Engineer: The target is a C40 family peptidase from Pseudomonadota.

Target sequence: MLAGCSSSPQNPEQSTVRASNEVASRALGFAKQMLGKPYKYAGDTPAGFDCSGLVKYSYGRAGISMPRDTQAQHRMSVLVSTRGLREGDLLFFDQEGKKKSHVGIYVGNGRFIHAPSSGGKVRIDSMNADYWKKHFVEARRV

Starting minibinder: MFDFDELEDLVYDAVVDVLKKNGVYDEELADLLRKKLKEGLDRYRGSNDPDKLTTAVINAVFMVFLGHPYQDEIVDAAEKRAQEYLKENQ

Co-folded model of the target and the binder:
Amino acid sequence: MLAGCSSSPQNPEQSTVRASNEVASRALGFAKQMLGKPYKYAGDTPAGFDCSGLVKYSYGRAGISMPRDTQAQHRMSVLVSTRGLREGDLLFFDQEGKKKSHVGIYVGNGRFIHAPSSGGKVRIDSMNADYWKKHFVEARRV
Amino acid sequence: MFDFDELEDLVYDAVVDVLKKNGVYDEELADLLRKKLKEGLDRYRGSNDPDKLTTAVINAVFMVFLGHPYQDEIVDAAEKRAQEYLKENQ
């Protein structure tokens, strides 16, 4: 009884089963394969990515359909404690004076992968770097 | 209903106490802590969910003190103080 245990179909966003550890790890793996790919405004393919496009691509490859923009990704994910961060968790930041305007994927050890416009490419950065520490909003889980 | 200004103050004081006890008080970190606590709690203003509020506190404190020598003690103190307040004021 697959659906009857749980995932009531009333509202997919309210009833959606969360990504398993395995799915989240696979999503991160797909994101890591995109290291060095160019930044592209509104991009969500290996030809180029913006921040939320990288998230959508990576989780989509892992079997989870993600909304396209950063705000929708924030709304569909659930708040998690940074003490309990796992690979694949989403990190949200305020960038350029815009609330929750940037998102990355946690890779472990205080680091995350993202597609920043300023860097021009998909890259890994540290949460402990002054800029990202000051702009951090919260961690959430798909 | 919870008093978010009181919760912020209690957590801030608990963290500052740990910093001073260990001789590592830093005004810049304390100022950043105050800012991040306020921002974190304001996102959930009006919430009656102690677990979400405790998580917001932990996330604010954790990020400010990521990599700090006393990080575990600091985060533990913040979490404990938040939980005490929220349990007592349910």
């Amino acid at each position: 009884m697959l659906a009857g245990c749980s995932s009531s179909p009333q509202n997919p966003e309210q009833s959606t089963v969360r990504a398993s550890n395995e799915v989240a790890s696979r999503a991160l793996g797909f994101a890591k394969q995109m290291l060095g790919k160019p930044y592209k405004y509104a991009g969500d393919t290996p030809a180029g990515f913006d921040c939320s496009g990288l998230v959508k691509y990576s989780y989509g490859r892992a079997g989870i359909s993600m909304p396209r923009d950063t705000q929708a990704q924030h709304r569909m994910s659930v708040l998690v404690s940074t003490r309990g961060l796992r690979e694949g968790d989403l990190l949200f930041f305020d960038q350029e004076g815009k609330k929750k305007s940037h998102v990355g994927i946690y890779v472990g050890n205080g680091r995350f992968i993202h597609a920043p416009s300023s860097g021009g490419k998909v890259r890994i950065d540290s949460m402990n770097a002054d800029y990202w520490k000051k702009h951090f909003v919260e961690a959430r889980r798909v | 209903m919870f008093d978010f200004d009181e919760l912020e103050d209690l957590v801030y004081d608990a963290v500052v106490d740990v910093l001073k006890k260990n001789g590592v008080y830093d005004e810049e970190l304390a100022d950043l802590l105050r800012k991040k606590l306020k921002e974190g709690l304001d996102r959930y203003r009006g919430s009656n969910d102690p677990d979400k509020l405790t998580t917001a506190v932990i996330n604010a404190v954790f990020m400010v003190f990521l990599g700090h020598p006393y990080q575990d003690e600091i985060v533990d103190a913040a979490e404990k103080r938040a939980q005490e307040y929220l349990k007592e004021n349910q």

Analyst: Every structure and binding outcome here is a prediction from a modeled interface, not a measurement.

Engineer: What does p.Val75Leu do in the binder's fourth helix?

Analyst: It is predicted to strengthen binding, so this variant becomes the parent. Both residues rest against target Arg83, but leucine reaches farther and may cover the arginine's hydrocarbon stem better. The gain comes despite binder Arg43 losing a hydrogen bond to the backbone of target Val137.

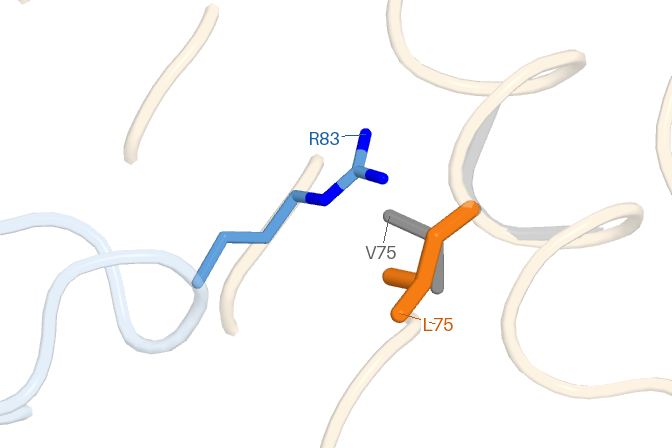
The p.Val75Leu swap beside Arg83, with the old side chain gray, the new one orange and the target blue. Only one of the repeated predictions is pictured each time, with dashes for its possible hydrogen bonds; the discussion ignores those that don't recur across predictions.

Engineer: And p.Leu75Ile at the same position?

Analyst: That is predicted to be deleterious, so leucine stays. Isoleucine also meets target Arg83 and is the same size, which points to shape. Like valine, it branches next to the backbone, which may suit this helical position less well.

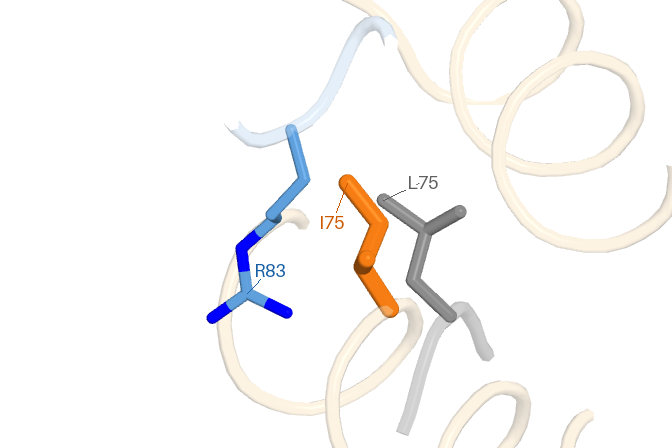
The p.Leu75Ile swap beside target Arg83.

Engineer: What about p.Phe62Trp in the third helix?

Analyst: The swap is predicted to be neutral, and the parent keeps phenylalanine. The larger ring retains the contact with target Thr82 and extends to Leu85 and Met127, while binder Leu32 picks up target Lys133. There is evidently room in the model, but the added contacts bring no net gain.

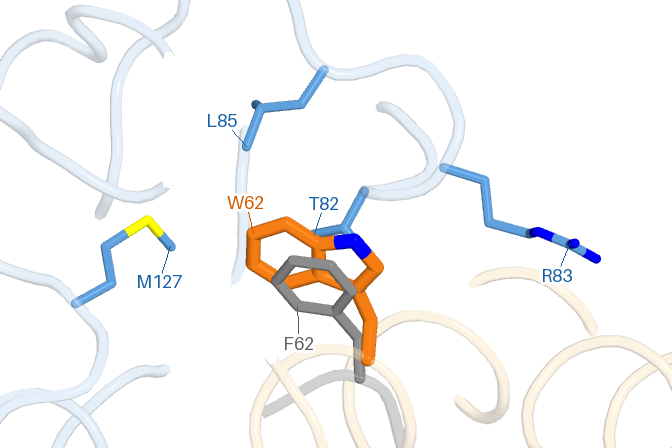
The p.Phe62Trp swap with target Thr82, Arg83, Leu85 and Met127.

Engineer: How does p.Asp76Asn fare in the fourth helix?

Analyst: It is predicted to weaken binding and is dropped. Aspartate forms a salt bridge with target Arg83, whereas asparagine, similar in shape but uncharged, offers only a hydrogen bond. That suggests the negative charge itself matters here.

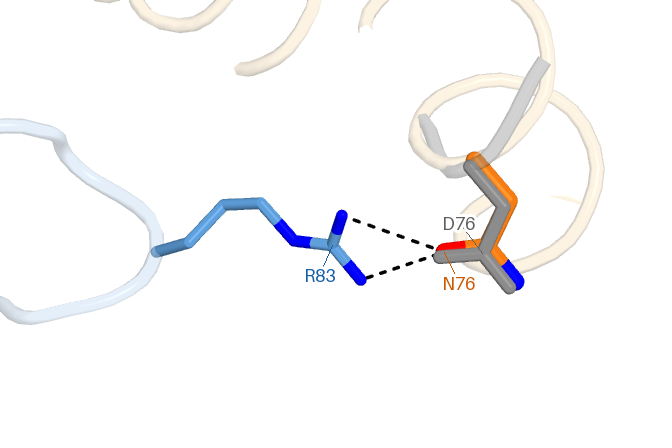
The p.Asp76Asn swap beside target Arg83.

Engineer: What happens with p.Ile58Tyr in the third helix?

Analyst: This variant is predicted to be deleterious, and isoleucine remains. Isoleucine lies against target Arg83. With tyrosine, the model cannot place the binder reliably, so the new contacts are unknown. A bulky ring may simply not fit.

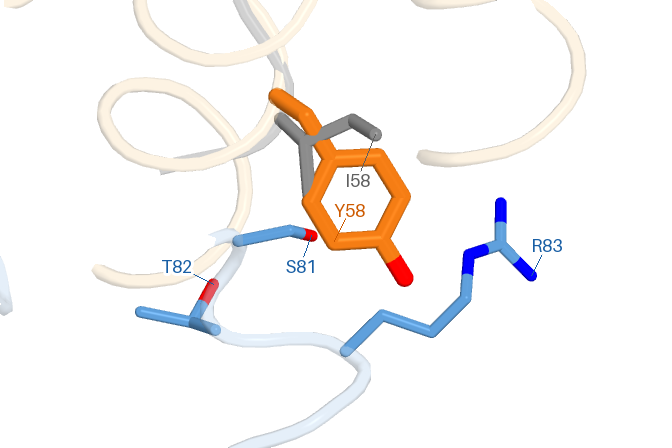
The p.Ile58Tyr swap near target Ser81, Thr82 and Arg83.

Engineer: And p.Ile58Gln?

Analyst: Glutamine is also predicted to weaken binding, leaving the parent unchanged. Again the binding arrangement is too uncertain to read. Since glutamine is much slimmer than tyrosine, bulk alone is an unlikely explanation. Both swaps may give up a compact, nonpolar fit against target Arg83.

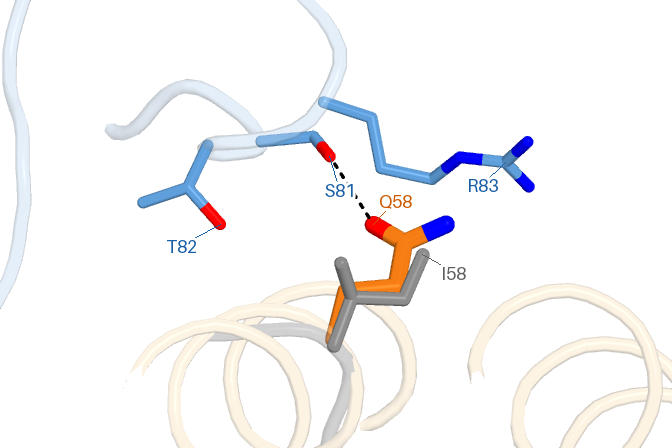
The p.Ile58Gln swap near target Ser81, Thr82 and Arg83.

Engineer: What does p.Leu66Asn do in the loop after the third helix?

Analyst: It is predicted to be deleterious, so Leu66 stays. Leucine nestles against target Met127 and Asn128, and a shorter, polar side chain would plausibly cover the methionine poorly. That remains an inference, because this variant yields no dependable model of the complex.

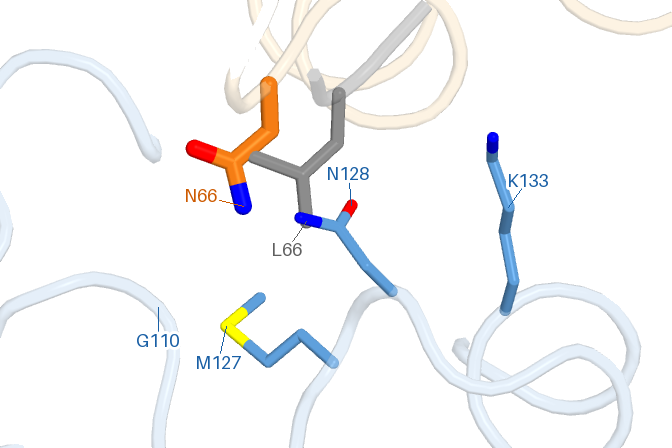
The p.Leu66Asn swap with target Gly110, Met127, Asn128 and Lys133.

Engineer: How about p.Thr55Ile in the third helix?

Analyst: This swap is predicted to be beneficial and joins Leu75 in the parent. Both side chains touch target Leu79 and Ser81. Isoleucine keeps threonine's branching but trades the hydroxyl for more hydrocarbon, probably a better match for the nonpolar Leu79.

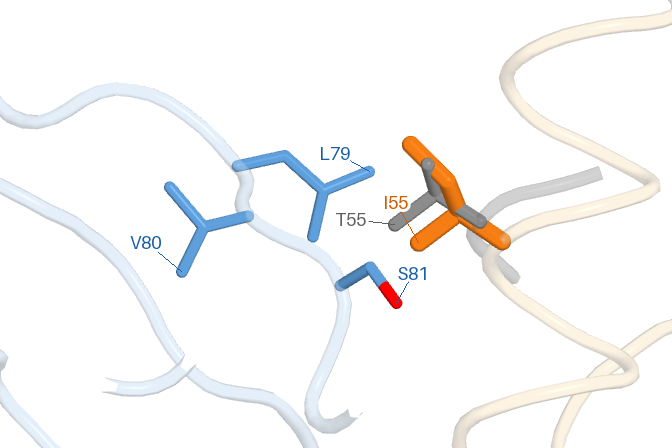
The p.Thr55Ile swap with target Leu79, Val80 and Ser81.

Engineer: What does p.Leu66Asn do on this new parent?

Analyst: Once more it is predicted to weaken binding, and it is not kept. This time the contacts are readable: asparagine hydrogen-bonds to target Asn128 but gives up leucine's contact with Met127. Binder Met63 also loses target Met127, although binder Phe62 gains it, and binder Lys36 loses its hydrogen bond to the backbone of target Lys134. The new polar bond apparently cannot make up for these losses.

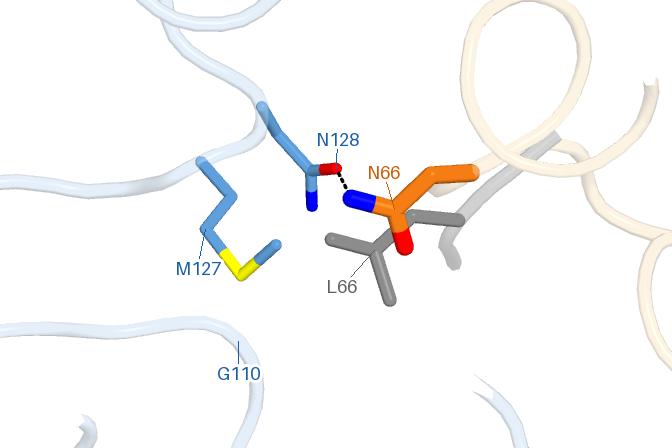
The p.Leu66Asn swap with target Gly110, Met127 and Asn128.

Engineer: What about p.Val64Glu in the third helix?

Analyst: It is predicted to strengthen binding, and Glu64 enters the parent. Both residues only graze target Lys133, so the contacts do not explain the gain. Attraction to the lysine is conceivable, as is a preference for a polar side chain at the interface's edge, but no salt bridge appears.

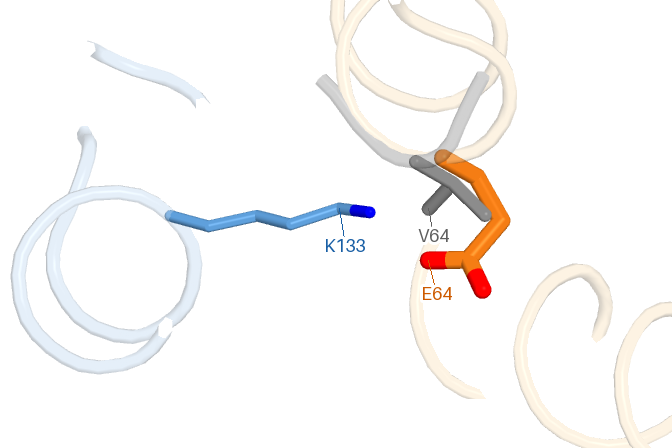
The p.Val64Glu swap near target Lys133.

Engineer: And p.Leu32Phe in the second helix?

Analyst: The variant is predicted to be deleterious, so leucine is retained. Neither residue touches the target consistently, but binder Lys36 loses a hydrogen bond to the backbone of target Lys133. The ring sits one helical turn from Lys36 and may disturb it indirectly.

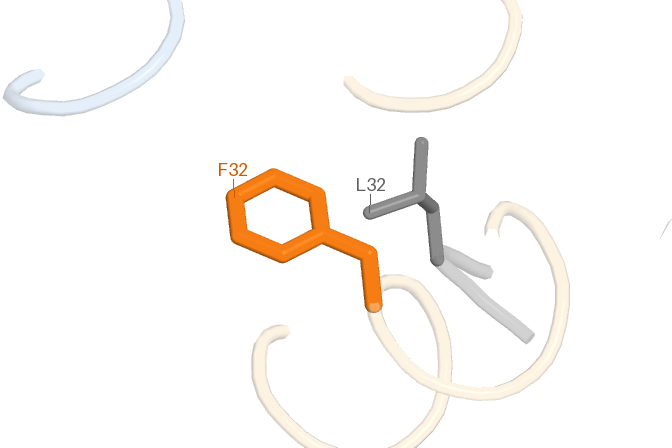
The p.Leu32Phe swap in the binder.

Engineer: How does p.Lys52Glu fare in the third helix?

Analyst: Reversing this charge is predicted to weaken binding, and lysine stays. Either side chain makes only glancing contact with target Leu79, which leaves the result unexplained. Glutamate might be less welcome near the binder's own Asp49 and Asp51, but that is speculation.

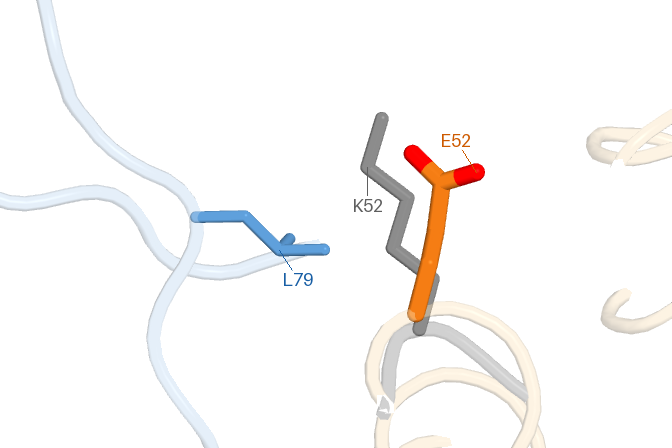
The p.Lys52Glu swap near target Leu79.

Engineer: What does p.Glu64Asn do?

Analyst: It is predicted to be neutral, and the parent keeps glutamate. Asparagine brushes target Lys133 just as lightly. Because removing the charge costs nothing evident, the earlier gain more likely comes from replacing valine with a polar residue than from attraction to the lysine.

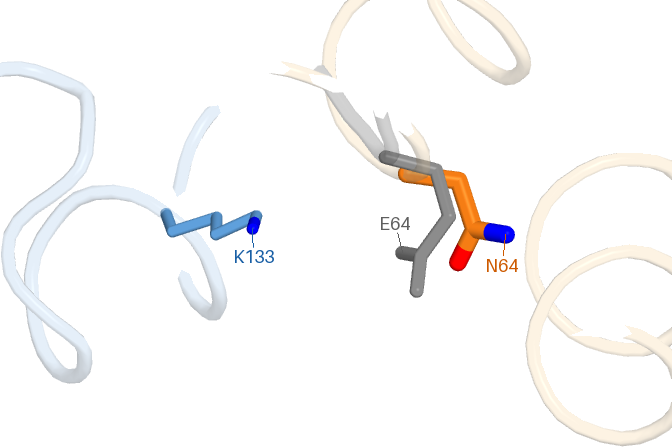
The p.Glu64Asn swap near target Lys133.

Engineer: And p.Leu75Ala, back in the fourth helix?

Analyst: Alanine is predicted to be deleterious, so Leu75 is kept. It still touches target Arg83, but with much less surface to offer, and binder Lys36 loses its hydrogen bond to the backbone of target Lys133. Alanine suits helices well, so leucine's advantage over the three alternatives probably involves its reach and shape.

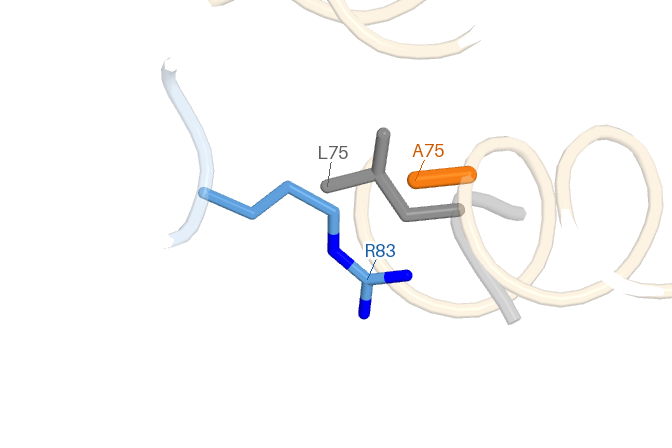
The p.Leu75Ala swap beside target Arg83.

Engineer: What about p.Ile58Met?

Analyst: This swap is predicted to weaken binding and is set aside. Methionine preserves the contact with target Arg83, so being nonpolar and touching the arginine seems insufficient. Taken with tyrosine and glutamine, it suggests that the position prefers isoleucine's compact, branched shape.

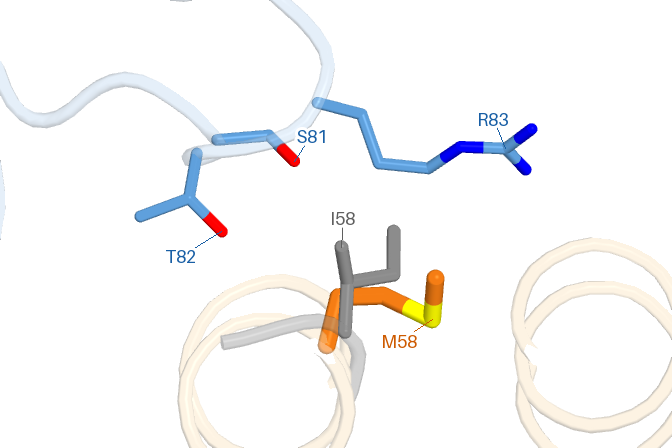
The p.Ile58Met swap near target Ser81, Thr82 and Arg83.

Engineer: How does p.Phe65Tyr fare at the end of the third helix?

Analyst: It is predicted to be beneficial, and Tyr65 is carried into the parent. Neither ring has a lasting contact with the target, so the interface offers no direct explanation. The added hydroxyl might affect the binder's own structure or its exposure to water.

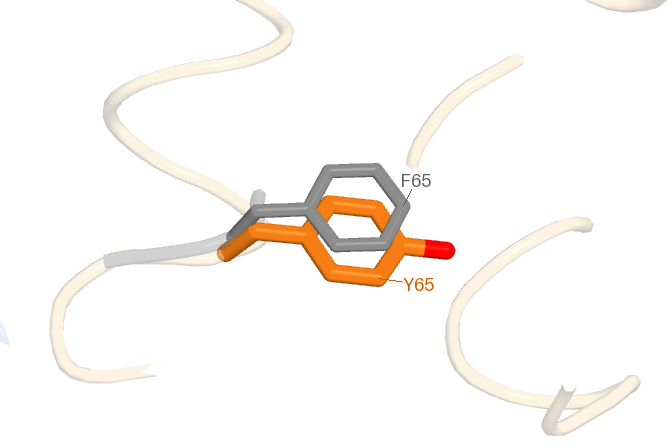
The p.Phe65Tyr swap in the binder.

Engineer: And p.Ala60Ile in that same helix?

Analyst: That is predicted to be strongly deleterious, and alanine remains. Neither residue engages the target steadily, yet binder Lys36 loses its hydrogen bond to the backbone of target Lys133, and binder Tyr44 leaves target Leu79. Both belong to the second helix, so the larger side chain may crowd the binder's interior and shift that helix.

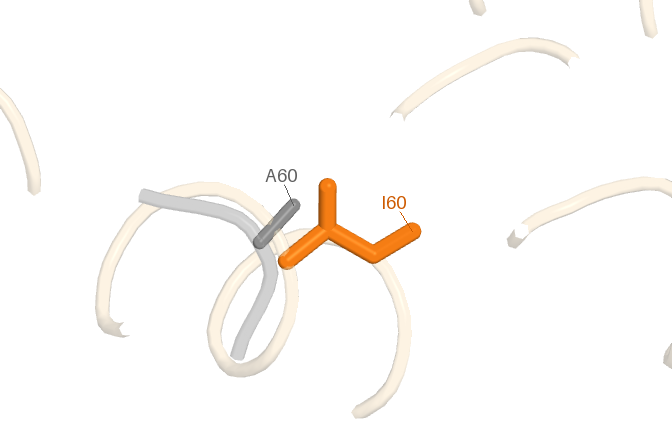
The p.Ala60Ile swap in the binder.

Engineer: What does p.Lys80Ala do in the fourth helix?

Analyst: The change is predicted to be neutral, so the parent keeps lysine. Neither side chain holds a contact with the target, consistent with a position that contributes little to the interface.

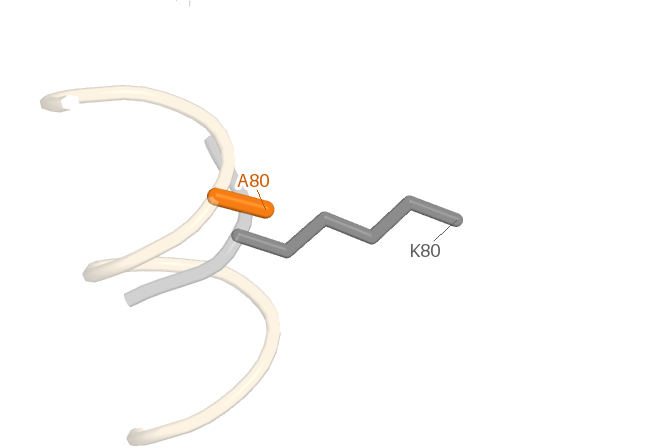
The p.Lys80Ala swap in the binder.

Engineer: How does p.Lys52Glu fare on the current parent?

Analyst: It is again predicted to weaken binding and is not adopted. In this parent, lysine lies properly against target Leu79, while glutamate only skims it. Losing lysine's long hydrocarbon stem may contribute, though the swap also fares worse on the earlier parent, where that contact is marginal.

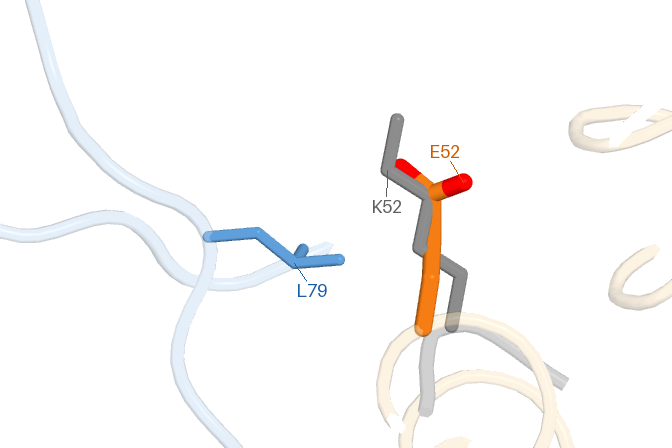
The p.Lys52Glu swap beside target Leu79.

Engineer: Which design comes out best overall?

Analyst: The one carrying p.Thr55Ile, p.Val64Glu, p.Phe65Tyr and p.Leu75Leu's place taken from valine by leucine, that is, p.Val75Leu. It is predicted to bind far more strongly than the starting design, and its interface is modeled with confidence.

Final sequence: MFDFDELEDLVYDAVVDVLKKNGVYDEELADLLRKKLKEGLDRYRGSNDPDKLTIAVINAVFMEYLGHPYQDEILDAAEKRAQEYLKENQ

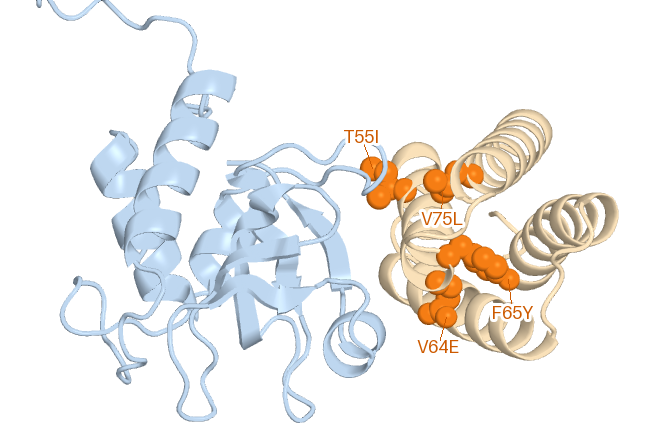
The final complex, with the target pale blue, the binder pale orange and the side chains that differ from the start as orange spheres.

Engineer: So what does this target want from a binder?

Analyst: The predictions favor surrounding target Arg83 with both nonpolar shape and negative charge: compact isoleucine at binder position 58, leucine at 75, and salt bridges from Asp76 and Glu79. Along the target loop from Leu79 to Thr82, they favor isoleucine at 55, lysine at 52 and an aromatic ring at 62, where tryptophan does no better than phenylalanine. Near target Met127 and Asn128, they favor leucine at 66.

Other contacts are untested by swaps. Binder Asn59 hydrogen-bonds to target Thr82, and binder Met63 lies against target Met127, Lys133 and Phe136. From the second helix, Lys36 hydrogen-bonds to the backbone of target Lys133 and Lys134, Arg43 forms a salt bridge with target Asp94, and Tyr44 meets target Leu79 and Glu138.

Outside the main contacts, the predictions favor a polar residue at binder position 64, tyrosine at 65 and, emphatically, alanine over isoleucine at 60. They disfavor neutralizing Asp76, reversing the charge at 52, making 66 polar, reshaping the side chains at 58 and 75, and adding bulk at 32 or 60, where a residue can disturb the interface without touching the target.